User: The target is a DinB family protein from Paenibacillus.

Target sequence: MIDYPQKEEFNPYYDRYISLLKGQDVLVQLELQIDQMKQLLTSVSEKDWTYRYAPDKWTLKEVIGHIIDNERIMAYRMMCIAYGEQKSLPGYDQDDYMSQDPYAHCTPQELLEEYITVRRATLALLKRLPARFLARIGNANQSDTSARALAYIIAGHELHHMRIIQERYLQPN

Starting binder: GGGYDDDPEKSPQVIESRRLHAKMRNGELSDDELEAFRRMLQQAAAADYASKGEKRVFEAILAEAKAEVARRNR

Structure prediction before any mutation:
């Protein structure tokens, strides 16, 4: 059980993601989301994979790649802060990274395999960190955050995107 | 898209920022509340996931909040 972060432990903007986990076990939810992603990515058509619901929006492939890349960044921050890092960790610009077309040749199965690999690494880290490490506060992108808040952000950010995928990207054939 | 790119005005964070902005303009924020508001805006503008539209709103209001803090400190 990883305690829900107090409001001072995260940039208030991230409450939109963290609050999606209120009353839930974040470790259980991170595991359950693997099954949700498997179900999505094993059934996605080529039409859905490359679909943008508006001209300046990401394709489904790009949304999935963003979820994976974001977890890598947030898990890195989580590890550093849990280990007591006091230097401010850098932010990132998701649109700048996306402009590099980093998933140009990726299939749904390739990204699913990467997603599972990244998630397993996150879970392994979370399961071995003591609760007192998870409560530590560091700084990322000019904002104070706890390591445990970052676990909730990983889960909630993905839930947010999965809702958008269901509402905007998955259409009847 | 990680944010409300289609319409930043539907973002819950933009809605709250505009509510507090109106209070600031009406003189309804104490010094402590204004500083908390300025900090909230700075954090929101720096958030990794904020959309371009959201960032534009947060940064515009932040500039006004900074000016108000400076005015109260004169």
């Amino acid at each position: 059980m990883i305690d829900y972060p107090q409001k001072e432990e995260f940039n208030p903007y991230y409450d939109r993601y963290i609050s999606l986990l209120k009353g839930q076990d974040v470790l259980v939810q991170l595991e359950l989301q693997i099954d949700q992603m498997k179900q999505l990515l094993t059934s996605v058509s080529e039409k859905d994979w490359t679909y943008r619901y508006a001209p300046d929006k990401w394709t489904l492939k790009e949304v999935i790649g963003h979820i994976i890349d974001n977890e890598r960044i947030m898990a890195y921050r989580m590890m550093c802060i849990a280990y007591g890092e006091q230097k401010s960790l850098p932010g990132y610009d998701q649109d700048d990274y996306m402009s590099q077309d980093p998933y140009a040749h990726c299939t749904p199965q390739e990204l699913l395999e990467e997603y599972i690999t990244v998630r397993r690494a996150t879970l392994a880290l979370l399961k071995r960190l003591p609760a007192r490490f998870l409560a530590r506060i560091g700084n990322a992108n000019q904002s104070d955050t706890s390591a445990r808040a970052l676990a909730y952000i990983i889960a909630g950010h993905e839930l947010h995107h999965m809702r958008i995928i269901q509402e905007r990207y998955l259409q009847p054939n | 898209g990680g944010g409300y790119d289609d319409d930043p005005e539907k973002s819950p964070q933009v809605i709250e920022s505009r509510r507090l902005h109106a209070k600031m303009r009406n003189g309804e924020l104490s010094d402590d509340e204004l500083e908390a508001f300025r900090r909230m805006l700075q954090q929101a503008a720096a958030a990794d996931y904020a959309s371009k539209g959201e960032k534009r709103v947060f940064e515009a209001i932040l500039a006004e909040a900074k000016a108000e803090v400076a005015r109260r400190n004169r």

Model: All structures and outcomes here are computed, with effects judged from interface scores rather than experiments.

User: What does Gln43→Asp + Asp48→Asn do to the binder?

Model: It scores below the parent, the best design so far. The swaps add a negative charge to helix 2 and remove one from the following loop. Neither design has a reliable placement on the target, so contacts cannot explain the drop.

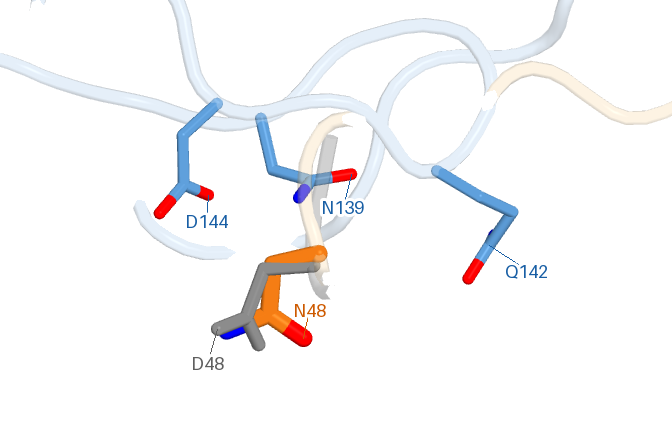
Asp48→Asn near target Asn139, Gln142 and Asp144, with the old binder overlaid on the new pose, the old side chain gray, the new one orange and target residues blue. In every panel, a dashed line is a polar contact in that particular model; some don't hold up in repeat predictions, and the text doesn't count them.

User: What about Gln43→Met + Glu54→Thr?

Model: This pair is inferior by the score. Helix 2 trades an amide for a hydrophobic chain and helix 3 loses a charge, while the pose stays uncertain.

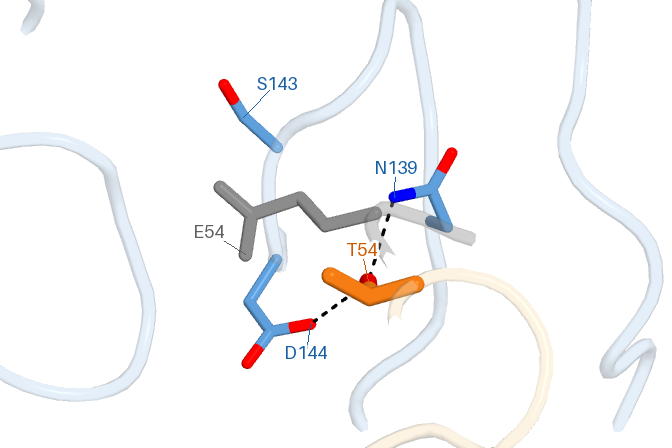
Glu54→Thr near target Asn139, Ser143 and Asp144, with the old binder overlaid on the new pose.

User: And Ala47→Leu + Glu54→Tyr?

Model: The result falls below the parent. Larger side chains in the loop and helix 3 yield no dependable pose.

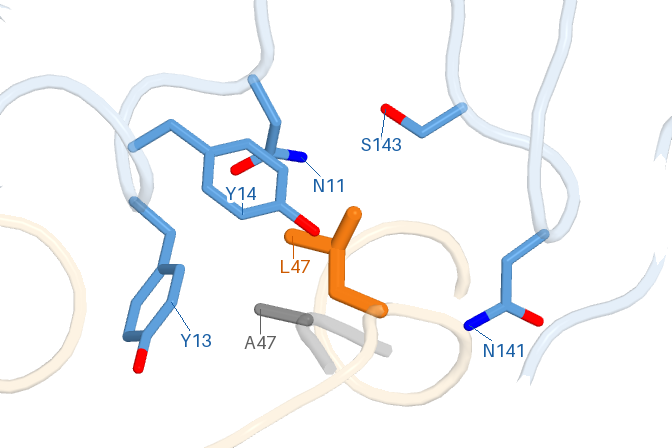
Ala47→Leu beside target Asn11, Tyr13 and Tyr14.

User: How does Asp5→Phe + Glu54→Lys fare?

Model: By the score, it is inferior. The N-terminal loop gains an aromatic ring and position 54 reverses charge, but the placement is too uncertain to show why this hurts.

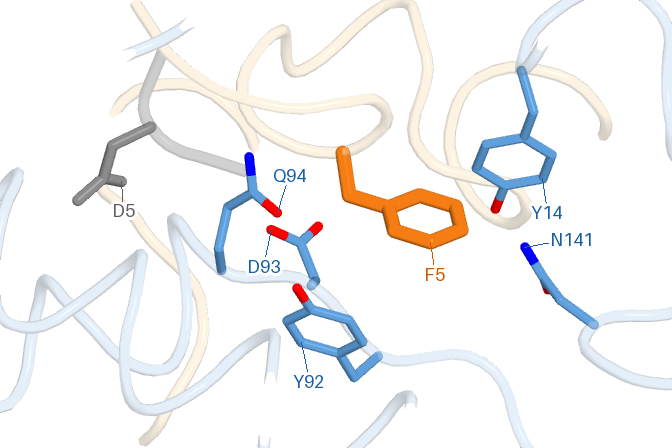
Asp5→Phe near target Tyr14, Tyr92 and Gln94, with the old binder overlaid on the new pose.

User: What happens with Ala47→Ile?

Model: It scores about level with the parent. The branched loop residue rests against target Asn11, Tyr13 and Tyr14, where alanine had no trustworthy placement. That brings no clear gain, so the starting design remains the parent.

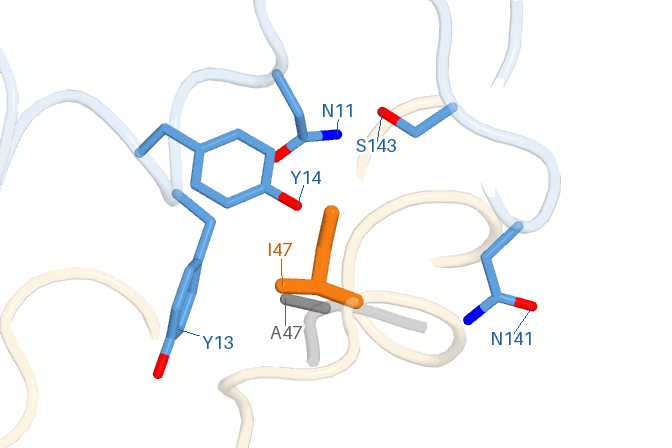
Ala47→Ile beside target Asn11, Tyr13 and Tyr14.

User: And Ala45→Val + Ala50→Pro?

Model: This trial scores below the parent. Valine adds branching in helix 2 and proline restricts the loop backbone, but without a credible pose the cause is unclear.

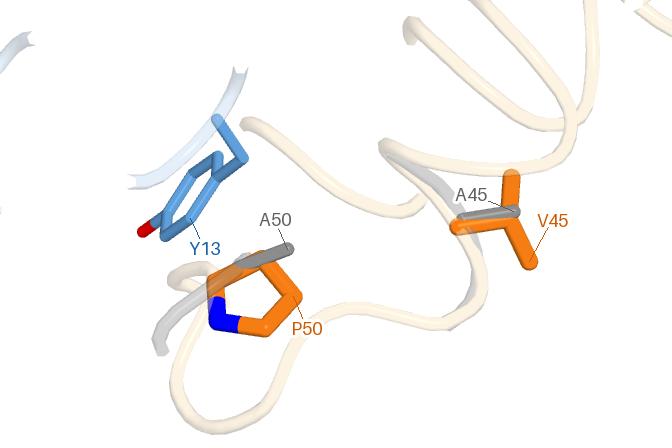
Ala45→Val + Ala50→Pro with target Tyr13.

User: What does Ala44→Val do?

Model: It scores far above the parent and replaces it. Previously unplaced, this helix 2 position now packs against target Pro12 and Tyr13. Both offer nonpolar ring surfaces, and valine's extra methyl groups probably fit them well enough to settle the binder.

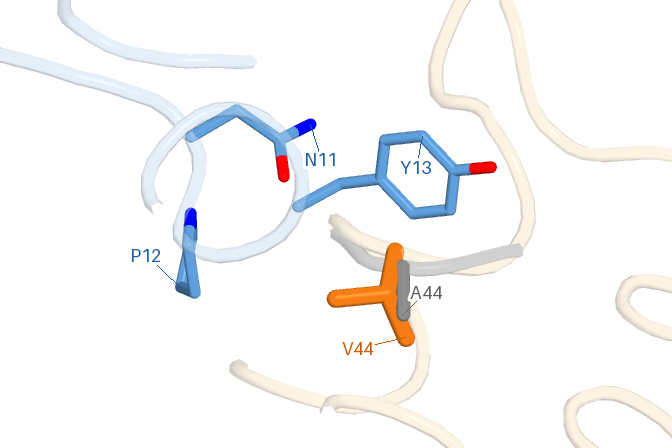
Ala44→Val beside target Asn11, Pro12 and Tyr13.

User: What about Tyr4→Ile?

Model: The score is essentially unchanged, and Tyr4 stays. In the N-terminal loop, tyrosine lies against target His160, His161 and Ile164, whereas isoleucine leans on Trp58. This region seems to accept either hydrophobic side chain.

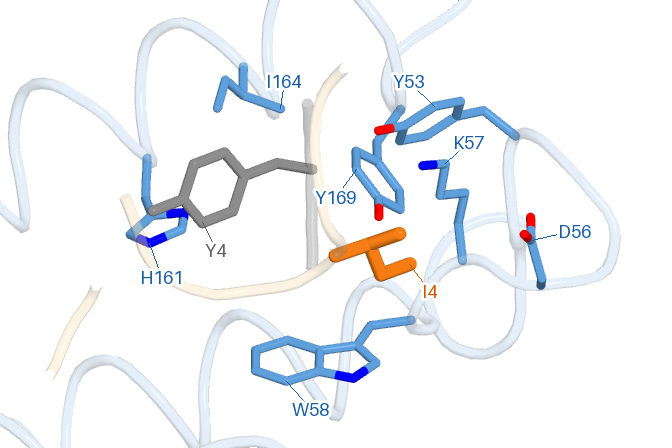
Tyr4→Ile near target Trp58, His161 and Ile164.

User: And Tyr4→Ser + Asp48→Ser?

Model: The pair is far inferior by the score, and the pose becomes unreliable. Serine lacks the ring that Tyr4 sets against target His160, His161 and Ile164. In the parent, binder Asp48 forms a salt bridge with target Arg77, hydrogen bonds to Tyr14 and the Tyr92 backbone, and packs against Tyr92. A short, neutral serine cannot supply that salt bridge. Either loss could explain the drop.

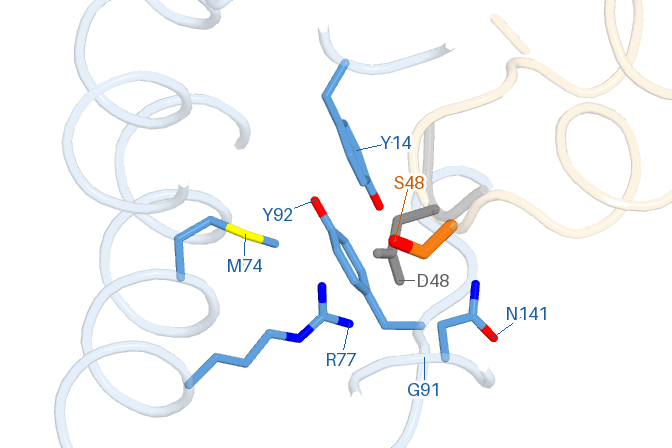
Asp48→Ser near target Tyr14, Arg77 and Tyr92.

User: How does Gly2→Asp + Met40→Tyr compare?

Model: It is superior by the score, and both swaps carry forward. Near the N-terminus, Gly2 only grazes target Asp56, Lys57, Trp58 and Asp95, and aspartate is similarly peripheral beside Trp58, Gln94 and His161. In helix 2, Tyr40 covers target Pro12, as methionine did. Aromatic rings often pack well on proline, but the trial does not separate the swaps.

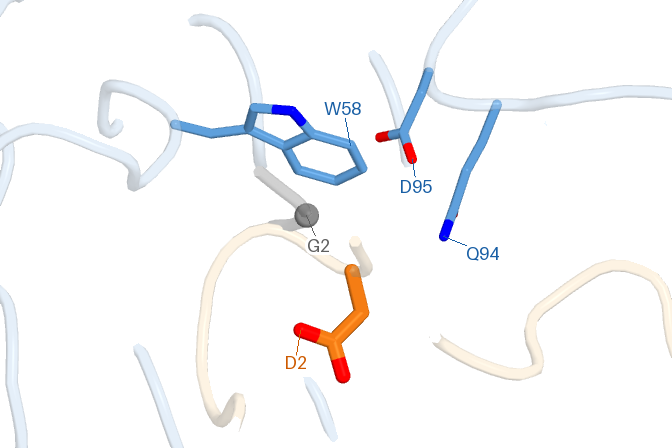
Gly2→Asp near target Trp58, Gln94 and Asp95.

User: What comes of Tyr49→Leu + Ala60→Pro?

Model: This design scores above the parent and takes its place. Loop residue 49 keeps its backbone hydrogen bond to target Tyr13 and its packing against Tyr14, Tyr17, Asn70, Tyr92 and His157. Leucine gives up tyrosine's hydrogen bonds to Asn70 and Tyr92 and its contact with His66, Met74 and Gln94. Position 60, in helix 3, has no persistent target contact either way.

Elsewhere, binder Gly3 gains a backbone hydrogen bond with target Trp58, while binder Asp6 loses its salt bridge to Lys57 and Gln13 its hydrogen bond to Arg16. Leucine may sit more comfortably in the aromatic pocket, but an indirect effect of proline is also possible.

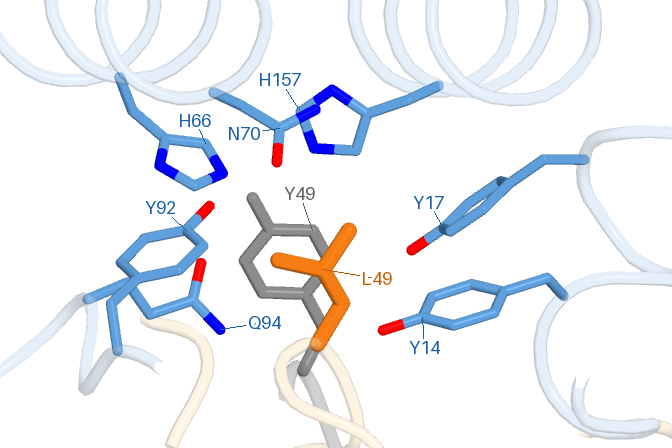
Tyr49→Leu among target Tyr14, Tyr17, Asn70, Tyr92 and His157.

User: And Ala50→Asn?

Model: It roughly ties with the parent, which keeps Ala50. Both loop residues touch target Tyr13, and the asparagine variant adds a backbone hydrogen bond to Gln94 without evident benefit.

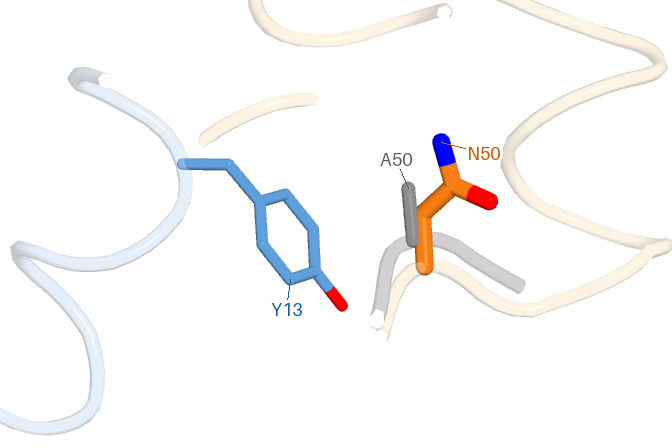
Ala50→Asn beside target Tyr13.

User: What about Gln43→Tyr + Leu49→Ile?

Model: It scores far below the parent. Tyr43 retains the backbone hydrogen bond to target Asn11 and the packing on Pro12, and also reaches Ser143. Ile49 stays in the pocket but loses Asn70, and its backbone bonds to Gln94 instead of Tyr13. Binder Gly3 loses its bond with target Trp58 and Tyr4 its contact with His161, although Gln13 regains Arg16. Isoleucine's branching next to the backbone may unseat the loop, but Tyr43 could also be responsible.

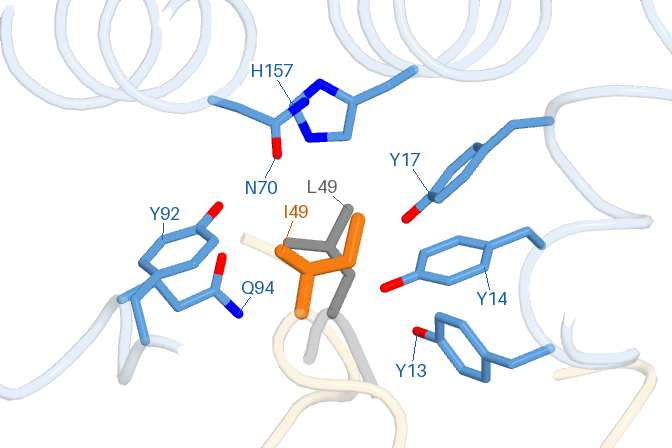
Leu49→Ile among target Tyr13, Tyr14, Tyr17, Tyr92 and Gln94.

User: How does Val44→Ile + Glu54→Lys do?

Model: By the score it is far inferior, and no convincing pose survives. In the parent, Val44 fits against target Pro12 and Tyr13, while Glu54 packs against and hydrogen bonds to Tyr13 and forms a salt bridge with Arg16. Lysine would likely repel that arginine, and isoleucine might crowd valine's spot. Every trial changing Glu54 has scored lower, though always with a second swap.

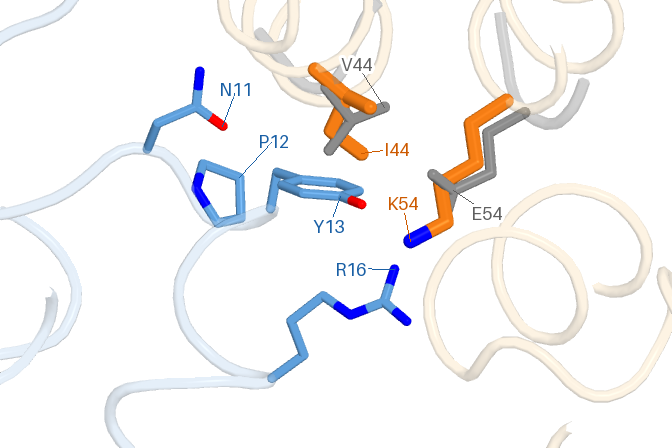
Val44→Ile + Glu54→Lys near target Pro12, Tyr13 and Arg16, with the variant overlaid on the parent's pose.

User: And Asp2→Lys?

Model: There is little to choose by the score, so Asp2 stays. Aspartate merely brushes target Lys57, Gln94 and Asp95 in the parent, and lysine makes no lasting contact. Binder Gln13 recovers its hydrogen bond to target Arg16. Charge at position 2 appears to matter little.

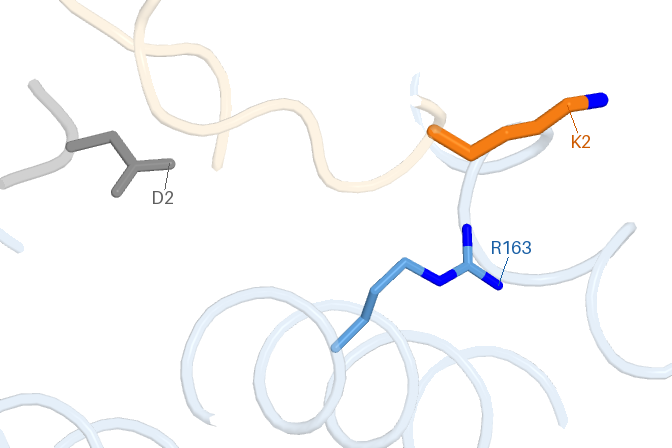
Asp2→Lys near target Arg163, with the old binder overlaid on the new pose.

User: What does Ala50→Trp do?

Model: The variant lands far below the parent's score. Alanine packs on target Tyr13, but tryptophan finds no stable contact and the pose shifts. Binder Val44 loses target Pro12, Gln13 loses Tyr13, and Gly3 loses its bond with Trp58. New contacts from binder Asp2 to Tyr14 and Gly3 to Gln94 do not compensate. Since asparagine is tolerated here, the large indole probably does not fit.

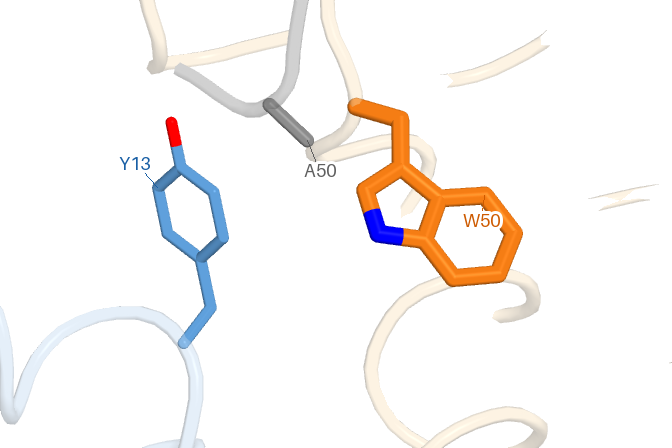
Ala50→Trp with target Tyr13.

User: Which design is best overall?

Model: The one carrying Gly2→Asp + Met40→Tyr + Ala44→Val + Tyr49→Leu + Ala60→Pro. It scores far above the start, with a confidently predicted interface.

Final binder: GDGYDDDPEKSPQVIESRRLHAKMRNGELSDDELEAFRRYLQQVAAADLASKGEKRVFEPILAEAKAEVARRNR

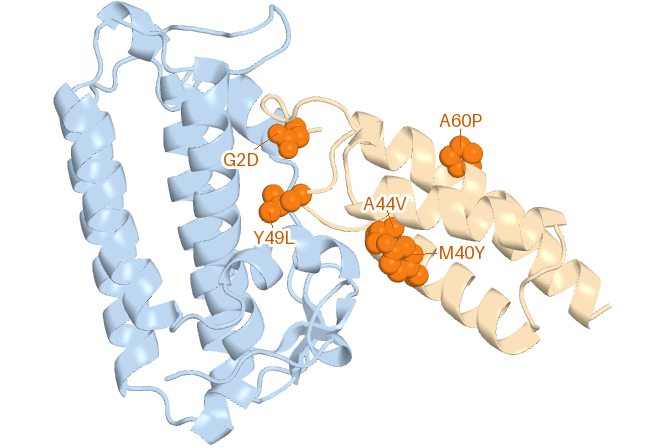
The final complex, with the target pale blue, the binder pale orange and side chains that differ from the start as orange spheres.

User: What does this target want from a binder?

Model: The predictions favor nonpolar cover for target Pro12 and Tyr13. Valine at binder position 44 has the clearest support, with Tyr40, Gln43, Ala47 and Ala50 around it. They also favor leucine at 49, in the pocket lined by target Tyr14, Tyr17, Tyr92 and His157, and acidic side chains at 48 and 54, facing target Arg77 and Arg16. The evidence for those three positions comes from paired swaps and modelled contacts.

At the N-terminus, a sizeable hydrophobic residue suits position 4, where tyrosine meets target Trp58, His66, His161 and Ile164. The neighboring backbone hydrogen bonds to target Tyr53, Lys57 and Trp58, and binder Asp6 pairs with Arg168. Position 2 accepts either charge.

The predictions argue against tryptophan at 50, serine at both 4 and 48, Tyr43 with Ile49, and Ile44 with Lys54. They favor preserving the fit around target Tyr13 and both arginine salt bridges beside it over adding bulk.